Q: The binder covers a largely nonpolar helical surface and its neighbouring loops on a YciI family protein from Actinomycetes. It is an antibody Fv, numbered sequentially along each chain.

Target: MADARTPSLLREDYWLVLSRPLPSTTAADIAALVDEHLAWLLVLESDGKILMSGPFLEGPAVGPGSGITVLRADSAEEASRLASQDPFVVAGLRTFDTYRWQLNEGSIGITVSLGTGTYTWH

Starting design: VH: EVKLVESGGGLVQPGGSLKLSCATSGFPFRLFDLYWVRQNSEKRLEWVAFIYNKDDDTFYADIVKGRFTISRDNAKNTLYLQMSRLKSEDTAMYYCTRTFDLDWLLPDGFAFISDWGQGTLVTVSA VL: DIQMTQTTSSLSASLGDRVTISCRASQDISKYLNWYQQKPDGTVKLLIFYADNLHSGVPSRFSGSGSGTDYSLTISNLEQEDIATYFCQQDVSLPLTFGGGTKLEIL

The two are predicted to dock like this:
């Protein structure tokens, strides 16, 4: 068996959740549930389920509540179950599609200051 | 339920100092930008200071610049306003406010004050 | 600085009336305008954001309109609880500025 440490791309698999608003969804609808939505995201983050998450700010298909959440999940079914608990989805304000997404390239810089317990994103 | 509770107001002589506190609950404090807004005796509302969700980005109204310092403690979910060299025109009800910046949810990128505290009265009088 | 003007400082109306409160900006603010209600006890709440979006929990008898420099808040079917002072506020640039307020009284 070849050395499993042979250099290659990272090949870490995640589940990307692409969220889109319904045509009827308004800014007011989204604003009304922001606090609940953020609480849901922060629970998932603290449980280690989120790699990263954020909205689309510009581009095609940008709308109220649009964006991406990248999940650590064992299956498409688990990813869909987690995503379906989103207060925006429960309220019928947005829908989502899931994709098995492979992280291969990138660089992430973080400086951790041990004495102060702080960090800096690079 | 979002709550913003101001404290630390009171009577102070001109040239004096006060530190206002705003204890918050019911929302993930570290993710939100916050303002101090005051209402003077003529009932006019004036923006005082703004702090991003991080401590290093602050902005001040010209009339308080150099005298007031806005700060936040994300571990305690508390906003502060350190006021020094107080003047009679600083007499006002001081409101702690939470701002929704909806750039991350909405395409047009606008903000508004979503929640106001009950206020704490500062009176600057000889 | 962008100046916000509410020329009517006080307004009296009867229950069930329709009232309109005006707000003018010293320059085009592109609908970056919010409306707040301050009750007599000093409590302040958001009513309308981005000129015409009704905030959650605000009765549908409230509405906002306008563009450019001229904006309005309309209250239809006036109720006793609408006794308050109404402030407009621009959100285009710092310093954030407010109108002088319009105090609504019910006869």
């Amino acid at each position: 068996m070849a050395d499993a440490r042979t250099p290659s791309l990272l090949r870490e698999d995640y589940w990307l959740v692409l969220s889109r608003p319904l045509p009827s969804t308004t800014a007011a609808d989204i604003a009304a549930l922001v606090d609940e939505h953020l609480a849901w995201l922060l629970v998932l983050e603290s449980d280690g389920k989120i790699l990263m998450s954020g909205p689309f700010l510009e581009g095609p298909a940008v709308g109220p509540g649009s964006g991406i959440t990248v999940l650590r999940a064992d299956s498409a079914e688990e990813a869909s179950r987690l995503a379906s608990q989103d207060p925006f989805v429960v309220a019928g304000l947005r829908t989502f599609d899931t994709y098995r997404w492979q992280l291969n390239e990138g660089s992430i810089g973080i400086t951790v200051s041990l004495g102060t317990g702080t960090y800096t994103w690079h | 339920e979002v709550k913003l509770v101001e404290s630390g107001g009171g009577l102070v002589q001109p040239g004096g100092s006060l530190k206002l506190s705003c204890a918050t609950s019911g929302f993930p404090f570290r993710l939100f930008d916050l303002y101090w807004v005051r209402q003077n005796s003529e009932k006019r509302l004036e923006w005082v200071a703004f702090i991003y969700n991080k401590d290093d980005d602050t902005f001040y109204a010209d009339i308080v610049k150099g005298r007031f310092t806005i700060s936040r403690d994300n571990a305690k979910n508390t906003l502060y306003l350190q006021m020094s060299r107080l003047k009679s025109e600083d007499t006002a009800m001081y409101y702690c406010t939470r701002t929704f910046d909806l750039d991350w949810l909405l395409p047009d990128g606008f903000a508004f004050i979503s929640d106001w505290g009950q206020g704490t009265l500062v009176t600057v009088s000889a | 600085d962008i100046q916000m003007t509410q020329t009517t400082s006080s307004l009296s109306a009867s229950l069930g009336d329709r009232v309109t409160i005006s707000c003018r900006a010293s320059q085009d603010i592109s609908k970056y305008l919010n409306w707040y209600q301050q009750k007599p006890d000093g409590t302040v709440k958001l009513l309308i954001f981005y000129a015409d979006n009704l905030h959650s929990g605000v009765p549908s008898r409230f509405s906002g309109s306008g563009s450019g420099t001229d904006y309005s808040l309309t209250i239809s079917n006036l109720e006793q609880e609408d006794i308050a002072t109404y402030f407009c506020q621009q959100d285009v640039s710092l310093p954030l500025t407010f109108g002088g307020g319009t105090k609504l009284e019910i006869l």

How should I read the outcomes?

A: Every structure and binding outcome here is a computational prediction, and none comes from an assay. Each step is compared with the current lead, initially the starting design.

Q: What comes of L to W at position 106 in VH, with S to L at position 56 in VL?

A: The pair ranks about level and is dropped. In CDR-H3, the bulkier tryptophan keeps target A27 but loses P64. VL L56 meets target A32, just as serine does.

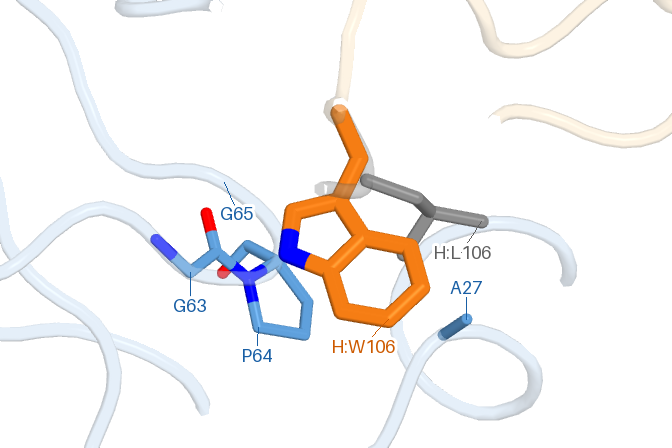
VH L to W at position 106, with the old side chain gray, the new orange, and target A27, G63, P64 and G65 blue. Each close-up shows one of several predicted models, with close polar atoms joined by dashes; the text goes by what most predictions agree on, which may be fewer bonds.

Q: And F to L at position 32, in VH CDR-H1?

A: It underperforms in silico and is discarded. VH F32 rests against target L38. Leucine may lack the ring's reach, but the variant cannot be placed reliably enough to tell.

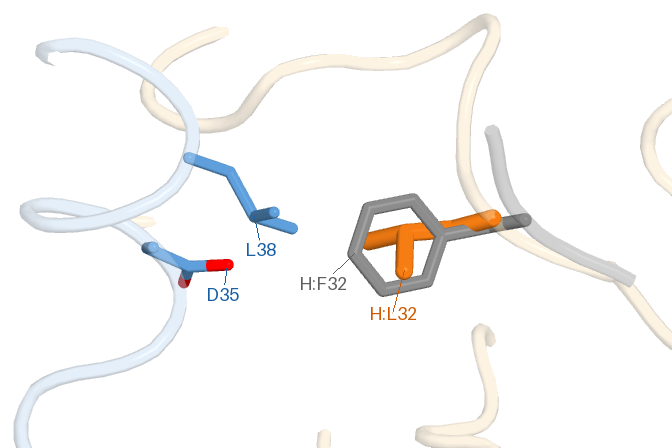
VH F to L at position 32, with target D35 and L38.

Q: What about P to F at position 28 in the same VH loop?

A: This ranks better and becomes the current lead. Phenylalanine keeps proline's contacts with target L38 and L42 and adds A39. The larger ring probably buries more of this hydrophobic helix face.

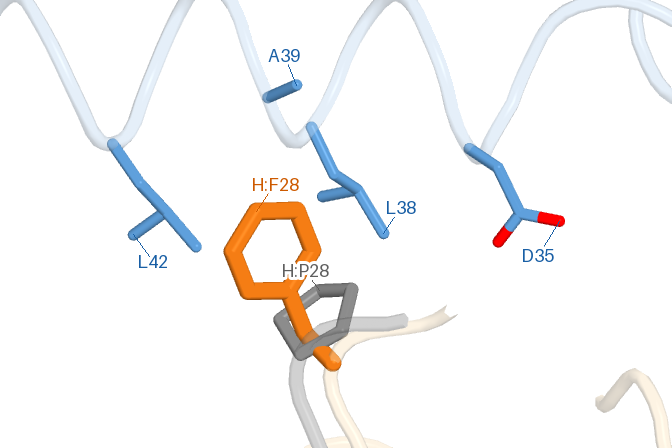
VH P to F at position 28, with target D35, L38, A39 and L42.

Q: How does N to Q at position 53 in VL CDR-L2 fare?

A: The ranking hardly moves, so the lead stands. Both amides graze target A27 and A28, and the longer glutamine only brushes T26 as well.

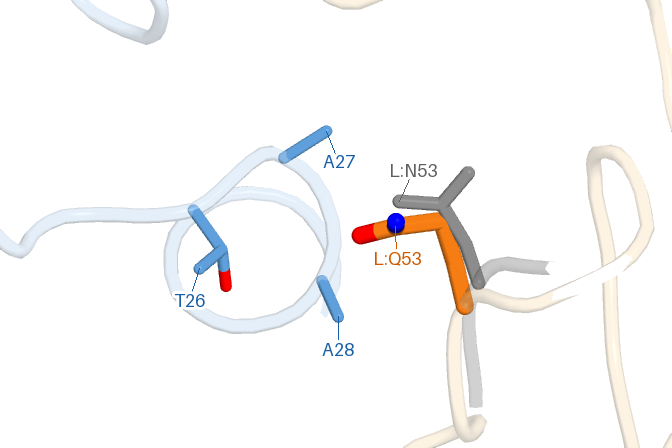
VL N to Q at position 53, with target T26, A27 and A28.

Q: And R to K at position 98, in VH CDR-H3?

A: It ranks far worse and is rejected. VH R98 forms a salt bridge with target D35, while the lysine variant has no dependable pose. Positive charge alone seems insufficient, perhaps because the bridge needs arginine's reach and forked hydrogen-bonding group.

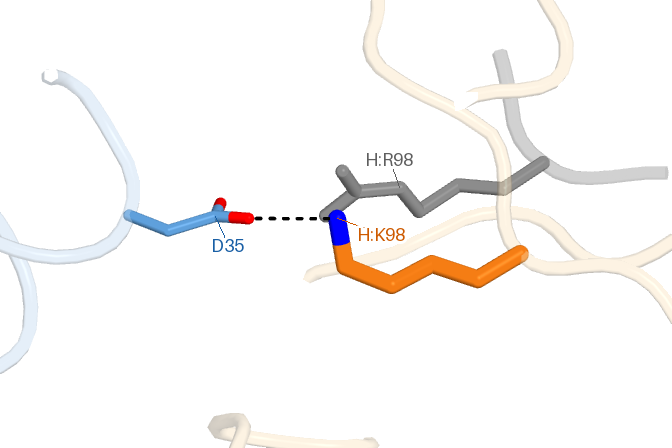
VH R to K at position 98, with target D35.

Q: What does F to Y at position 28 in VH do?

A: It roughly ties, and phenylalanine stays. Either ring covers target L38, A39 and L42, with no apparent benefit from the hydroxyl.

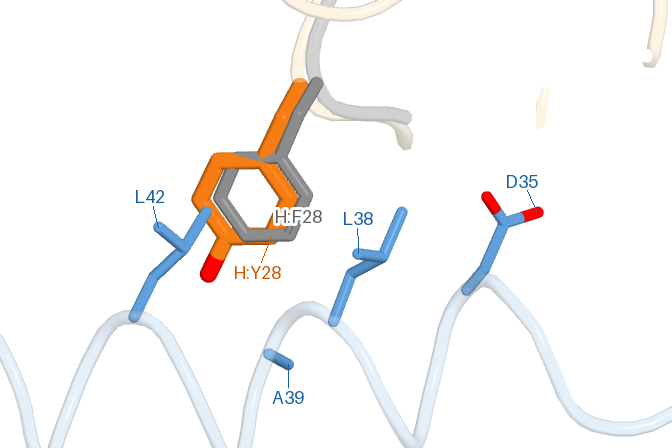
VH F to Y at position 28, with target D35, L38, A39 and L42.

Q: Suppose VH takes T to F at position 99 and L to M at position 106, while VL takes Y to K at position 32 and N to Q at position 53?

A: Together they outperform the current lead in silico, and all are carried forward. VH L106 by now contacts only target A27, whereas methionine also reaches I30 and P64. VH 99 and VL 32 have no lasting contact before or after, and VL 53 still skims target A27 and A28.

Neighbouring contacts shift too. VH W104 trades target I30 and P55 for L38, VH L105 trades target P64 for F88, and VH P107 gains target L57. Flexible methionine may help CDR-H3 settle, but no edit can be credited separately.

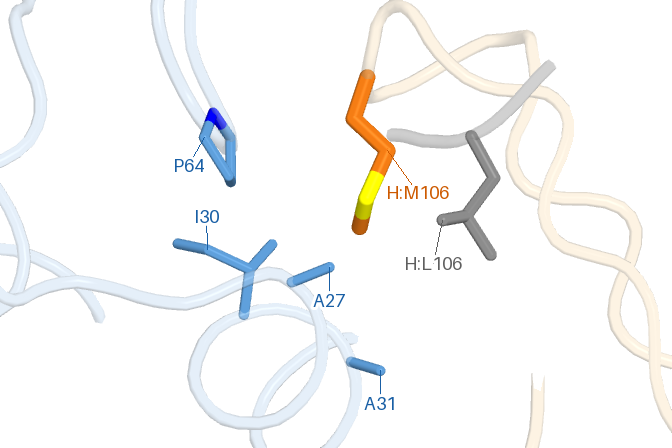
VH L to M at position 106, with target A27, I30, A31 and P64, and the old binder overlaid on the new pose.

Q: What about F to I at position 110 in VH, with L to E at position 94 in VL?

A: The pair ranks better, giving a new lead. VH F110 leans on target A27, which isoleucine only grazes, and VL 94 has no stable contact either way. Meanwhile, VH L105 gains a hydrogen bond from its backbone to that of target G65. That bond may explain the gain, though which edit permits it is unclear.

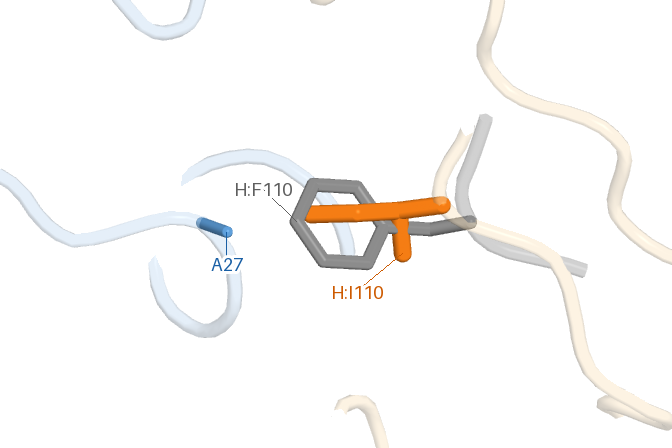
VH F to I at position 110, with target A27.

Q: In VH, what follows from F to D at position 27, L to W at position 102, D to E at position 103 and L to I at position 105?

A: The set underperforms heavily in silico, and none is kept. VH 27 loses its faint touch on target D35, VH 102 moves from target A31 to V34 and L38, and VH 103 goes from brushing target P55 and L57 to resting on L57. VH 105 keeps target I30 and gains A27 and A31, but loses F88 and the G65 bond.

VH W104 also exchanges target H37 for I30, P55 and F88, while VH F28 and F32 both lose target L38. The new tryptophan may crowd them out, though this step cannot isolate that.

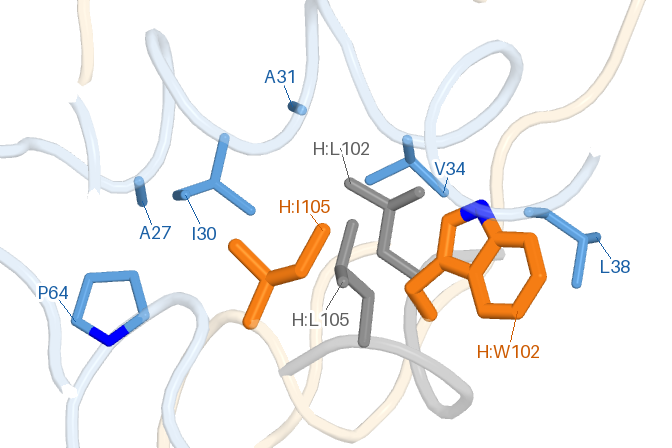
VH L to I at position 105 and L to W at position 102, with target A27, I30, A31, V34, L38 and P64, and the old binder overlaid on the new pose.

Q: And G to S at position 109, in VH CDR-H3?

A: It ranks about the same, so glycine remains. Neither residue steadily engages the target.

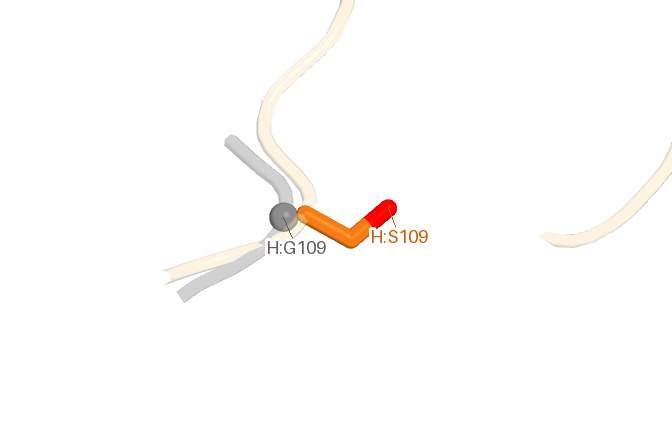
VH G to S at position 109, with no target residue close enough to draw.

Q: How about F to T at position 27, R to A at position 98, F to Y at position 100 and L to G at position 102, all in VH?

A: This ranks far worse and is set aside. In the lead, these positions respectively graze target D35, form the salt bridge to it, cover V34 and meet A31. The variant's placement is uncertain. Alanine cannot form the bridge, a plausible cause, but the other edits may contribute.

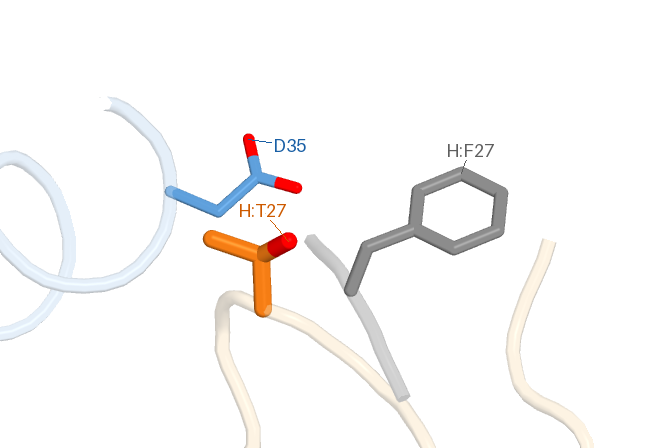
VH F to T at position 27, with target D35.

Q: What happens with D to N at position 55, in VH CDR-H2?

A: The result is essentially a tie, and the lead holds. Neither residue maintains a target contact, which may be why removing the charge matters little.

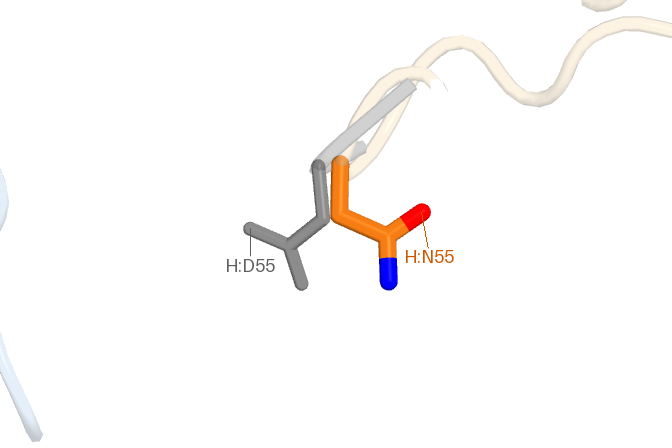
VH D to N at position 55, with no target residue close enough to draw.

Q: And P to G at position 95, in VL CDR-L3?

A: It ranks about level and is not adopted. Neither residue holds on to the target. Elsewhere VL Q53 settles against target A27, without evident benefit.

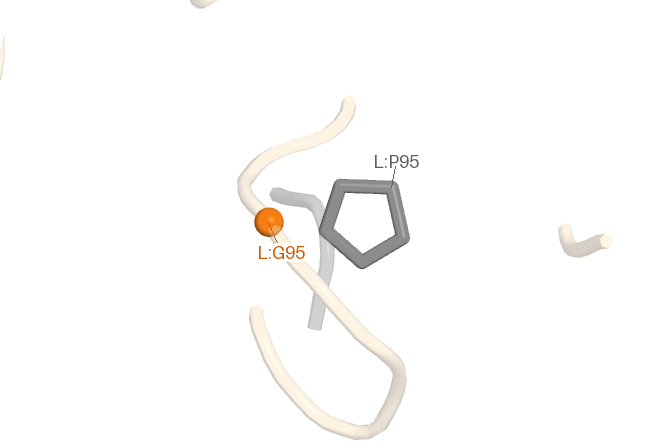
VL P to G at position 95, with no target residue close enough to draw.

Q: What of F to L at position 32 with L to I at position 102, both in VH?

A: They underperform by a wide margin in silico and are dropped. VH 32 loses target L38, and VH 102 exchanges firm contact with target A31 for glancing contact with A31 and V34. The position 32 edit also ranks worse alone in the starting design, and isoleucine's branching near the backbone may add to the cost.

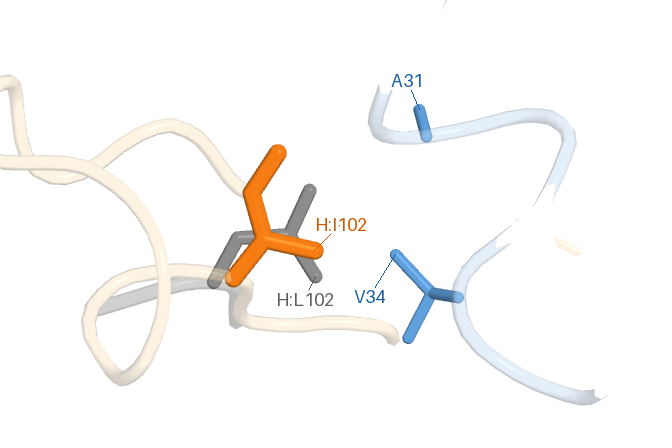
VH L to I at position 102, with target A31 and V34.

Q: How does L to I at position 54 in VL CDR-L2 compare?

A: Its rank is much the same, so leucine stays. Both isomers merely skim target A28. VL Q53 again gains contact with target A27, to little effect.

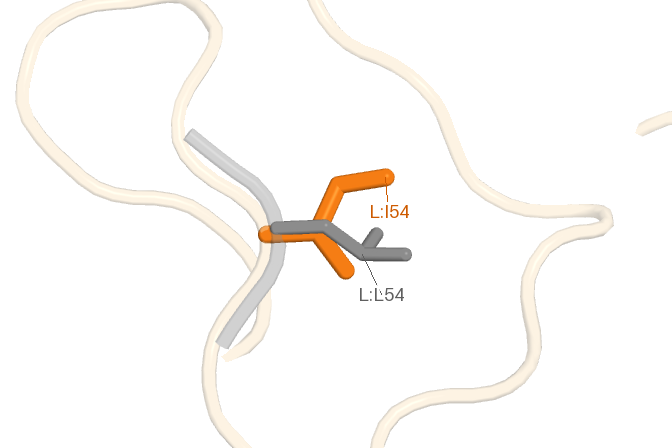
VL L to I at position 54, with no target residue close enough to draw.

Q: And F to M at position 28 with P to Y at position 107, both in VH?

A: The pair ranks worse and is not kept. Methionine retains target A39 and L42 but loses L38. VH 107 leaves target L57 and V62 for A27, I30 and P64. VH F100 takes over target A31 from VH L102, VH M106 gains target F56 and L57, and VH W104 loses target V34 and H37. Losing the aromatic ring at 28, proline's rigidity at 107, or both could be responsible.

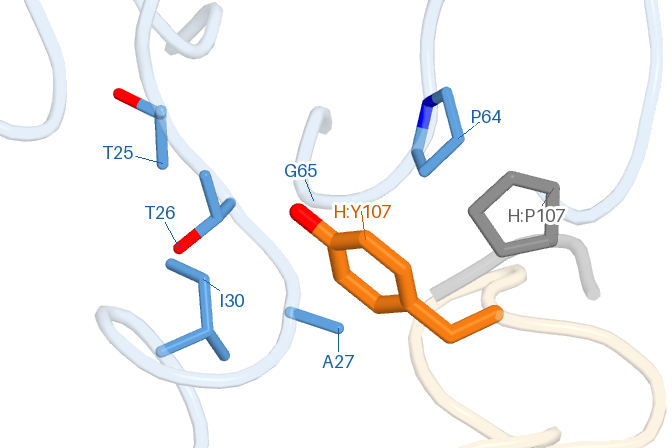
VH P to Y at position 107, with target residues including A27, I30 and P64, and the old binder overlaid on the new pose.

Q: Which design comes out best overall?

A: The lead carrying VH F28, F99, M106 and I110 with VL K32, Q53 and E94. It ranks far better than the start, and its predicted interface is moderately confident.

Final design: VH: EVKLVESGGGLVQPGGSLKLSCATSGFFFRLFDLYWVRQNSEKRLEWVAFIYNKDDDTFYADIVKGRFTISRDNAKNTLYLQMSRLKSEDTAMYYCTRFFDLDWLMPDGIAFISDWGQGTLVTVSA VL: DIQMTQTTSSLSASLGDRVTISCRASQDISKKLNWYQQKPDGTVKLLIFYADQLHSGVPSRFSGSGSGTDYSLTISNLEQEDIATYFCQQDVSEPLTFGGGTKLEIL

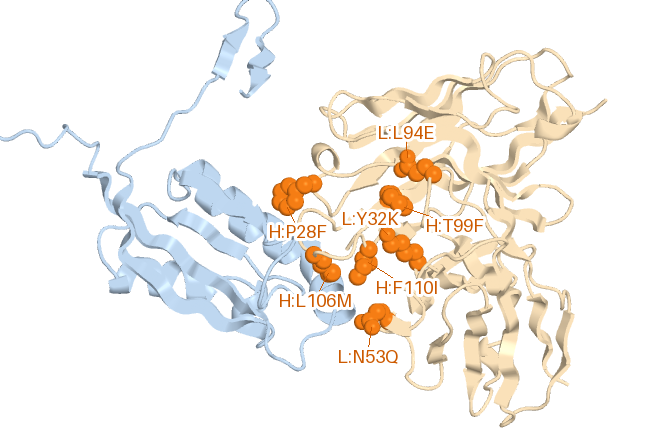
The whole final complex, with the target pale blue, the binder pale orange, and side chains that differ from the start as orange spheres.

Q: So what does this target want from a binder?

A: The predictions favor broad hydrophobic coverage around a salt bridge from VH R98 to target D35. In CDR-H1, they prefer phenylalanine or tyrosine at VH 28 over target L38, A39 and L42, with VH F32 and L31 also against target L38.

CDR-H3 supplies aromatic and aliphatic side chains: VH F100 on target V34, VH L102 on target A31, and VH W104 across target V34, H37 and L38. VH L105 meets target I30 and F88 and bonds to the G65 backbone, flexible VH M106 spans target A27, I30 and P64, and VH P107 covers target L57 and V62. From the framework, VL F49 lays a ring over target A27, A28 and A31.

The predictions argue against lysine at VH 98 and leucine at VH 32. Less certainly, since those edits come in groups, they discourage disturbing VH L102, L105 and P107. Single edits at positions with little or no target contact offer no clear computed gain.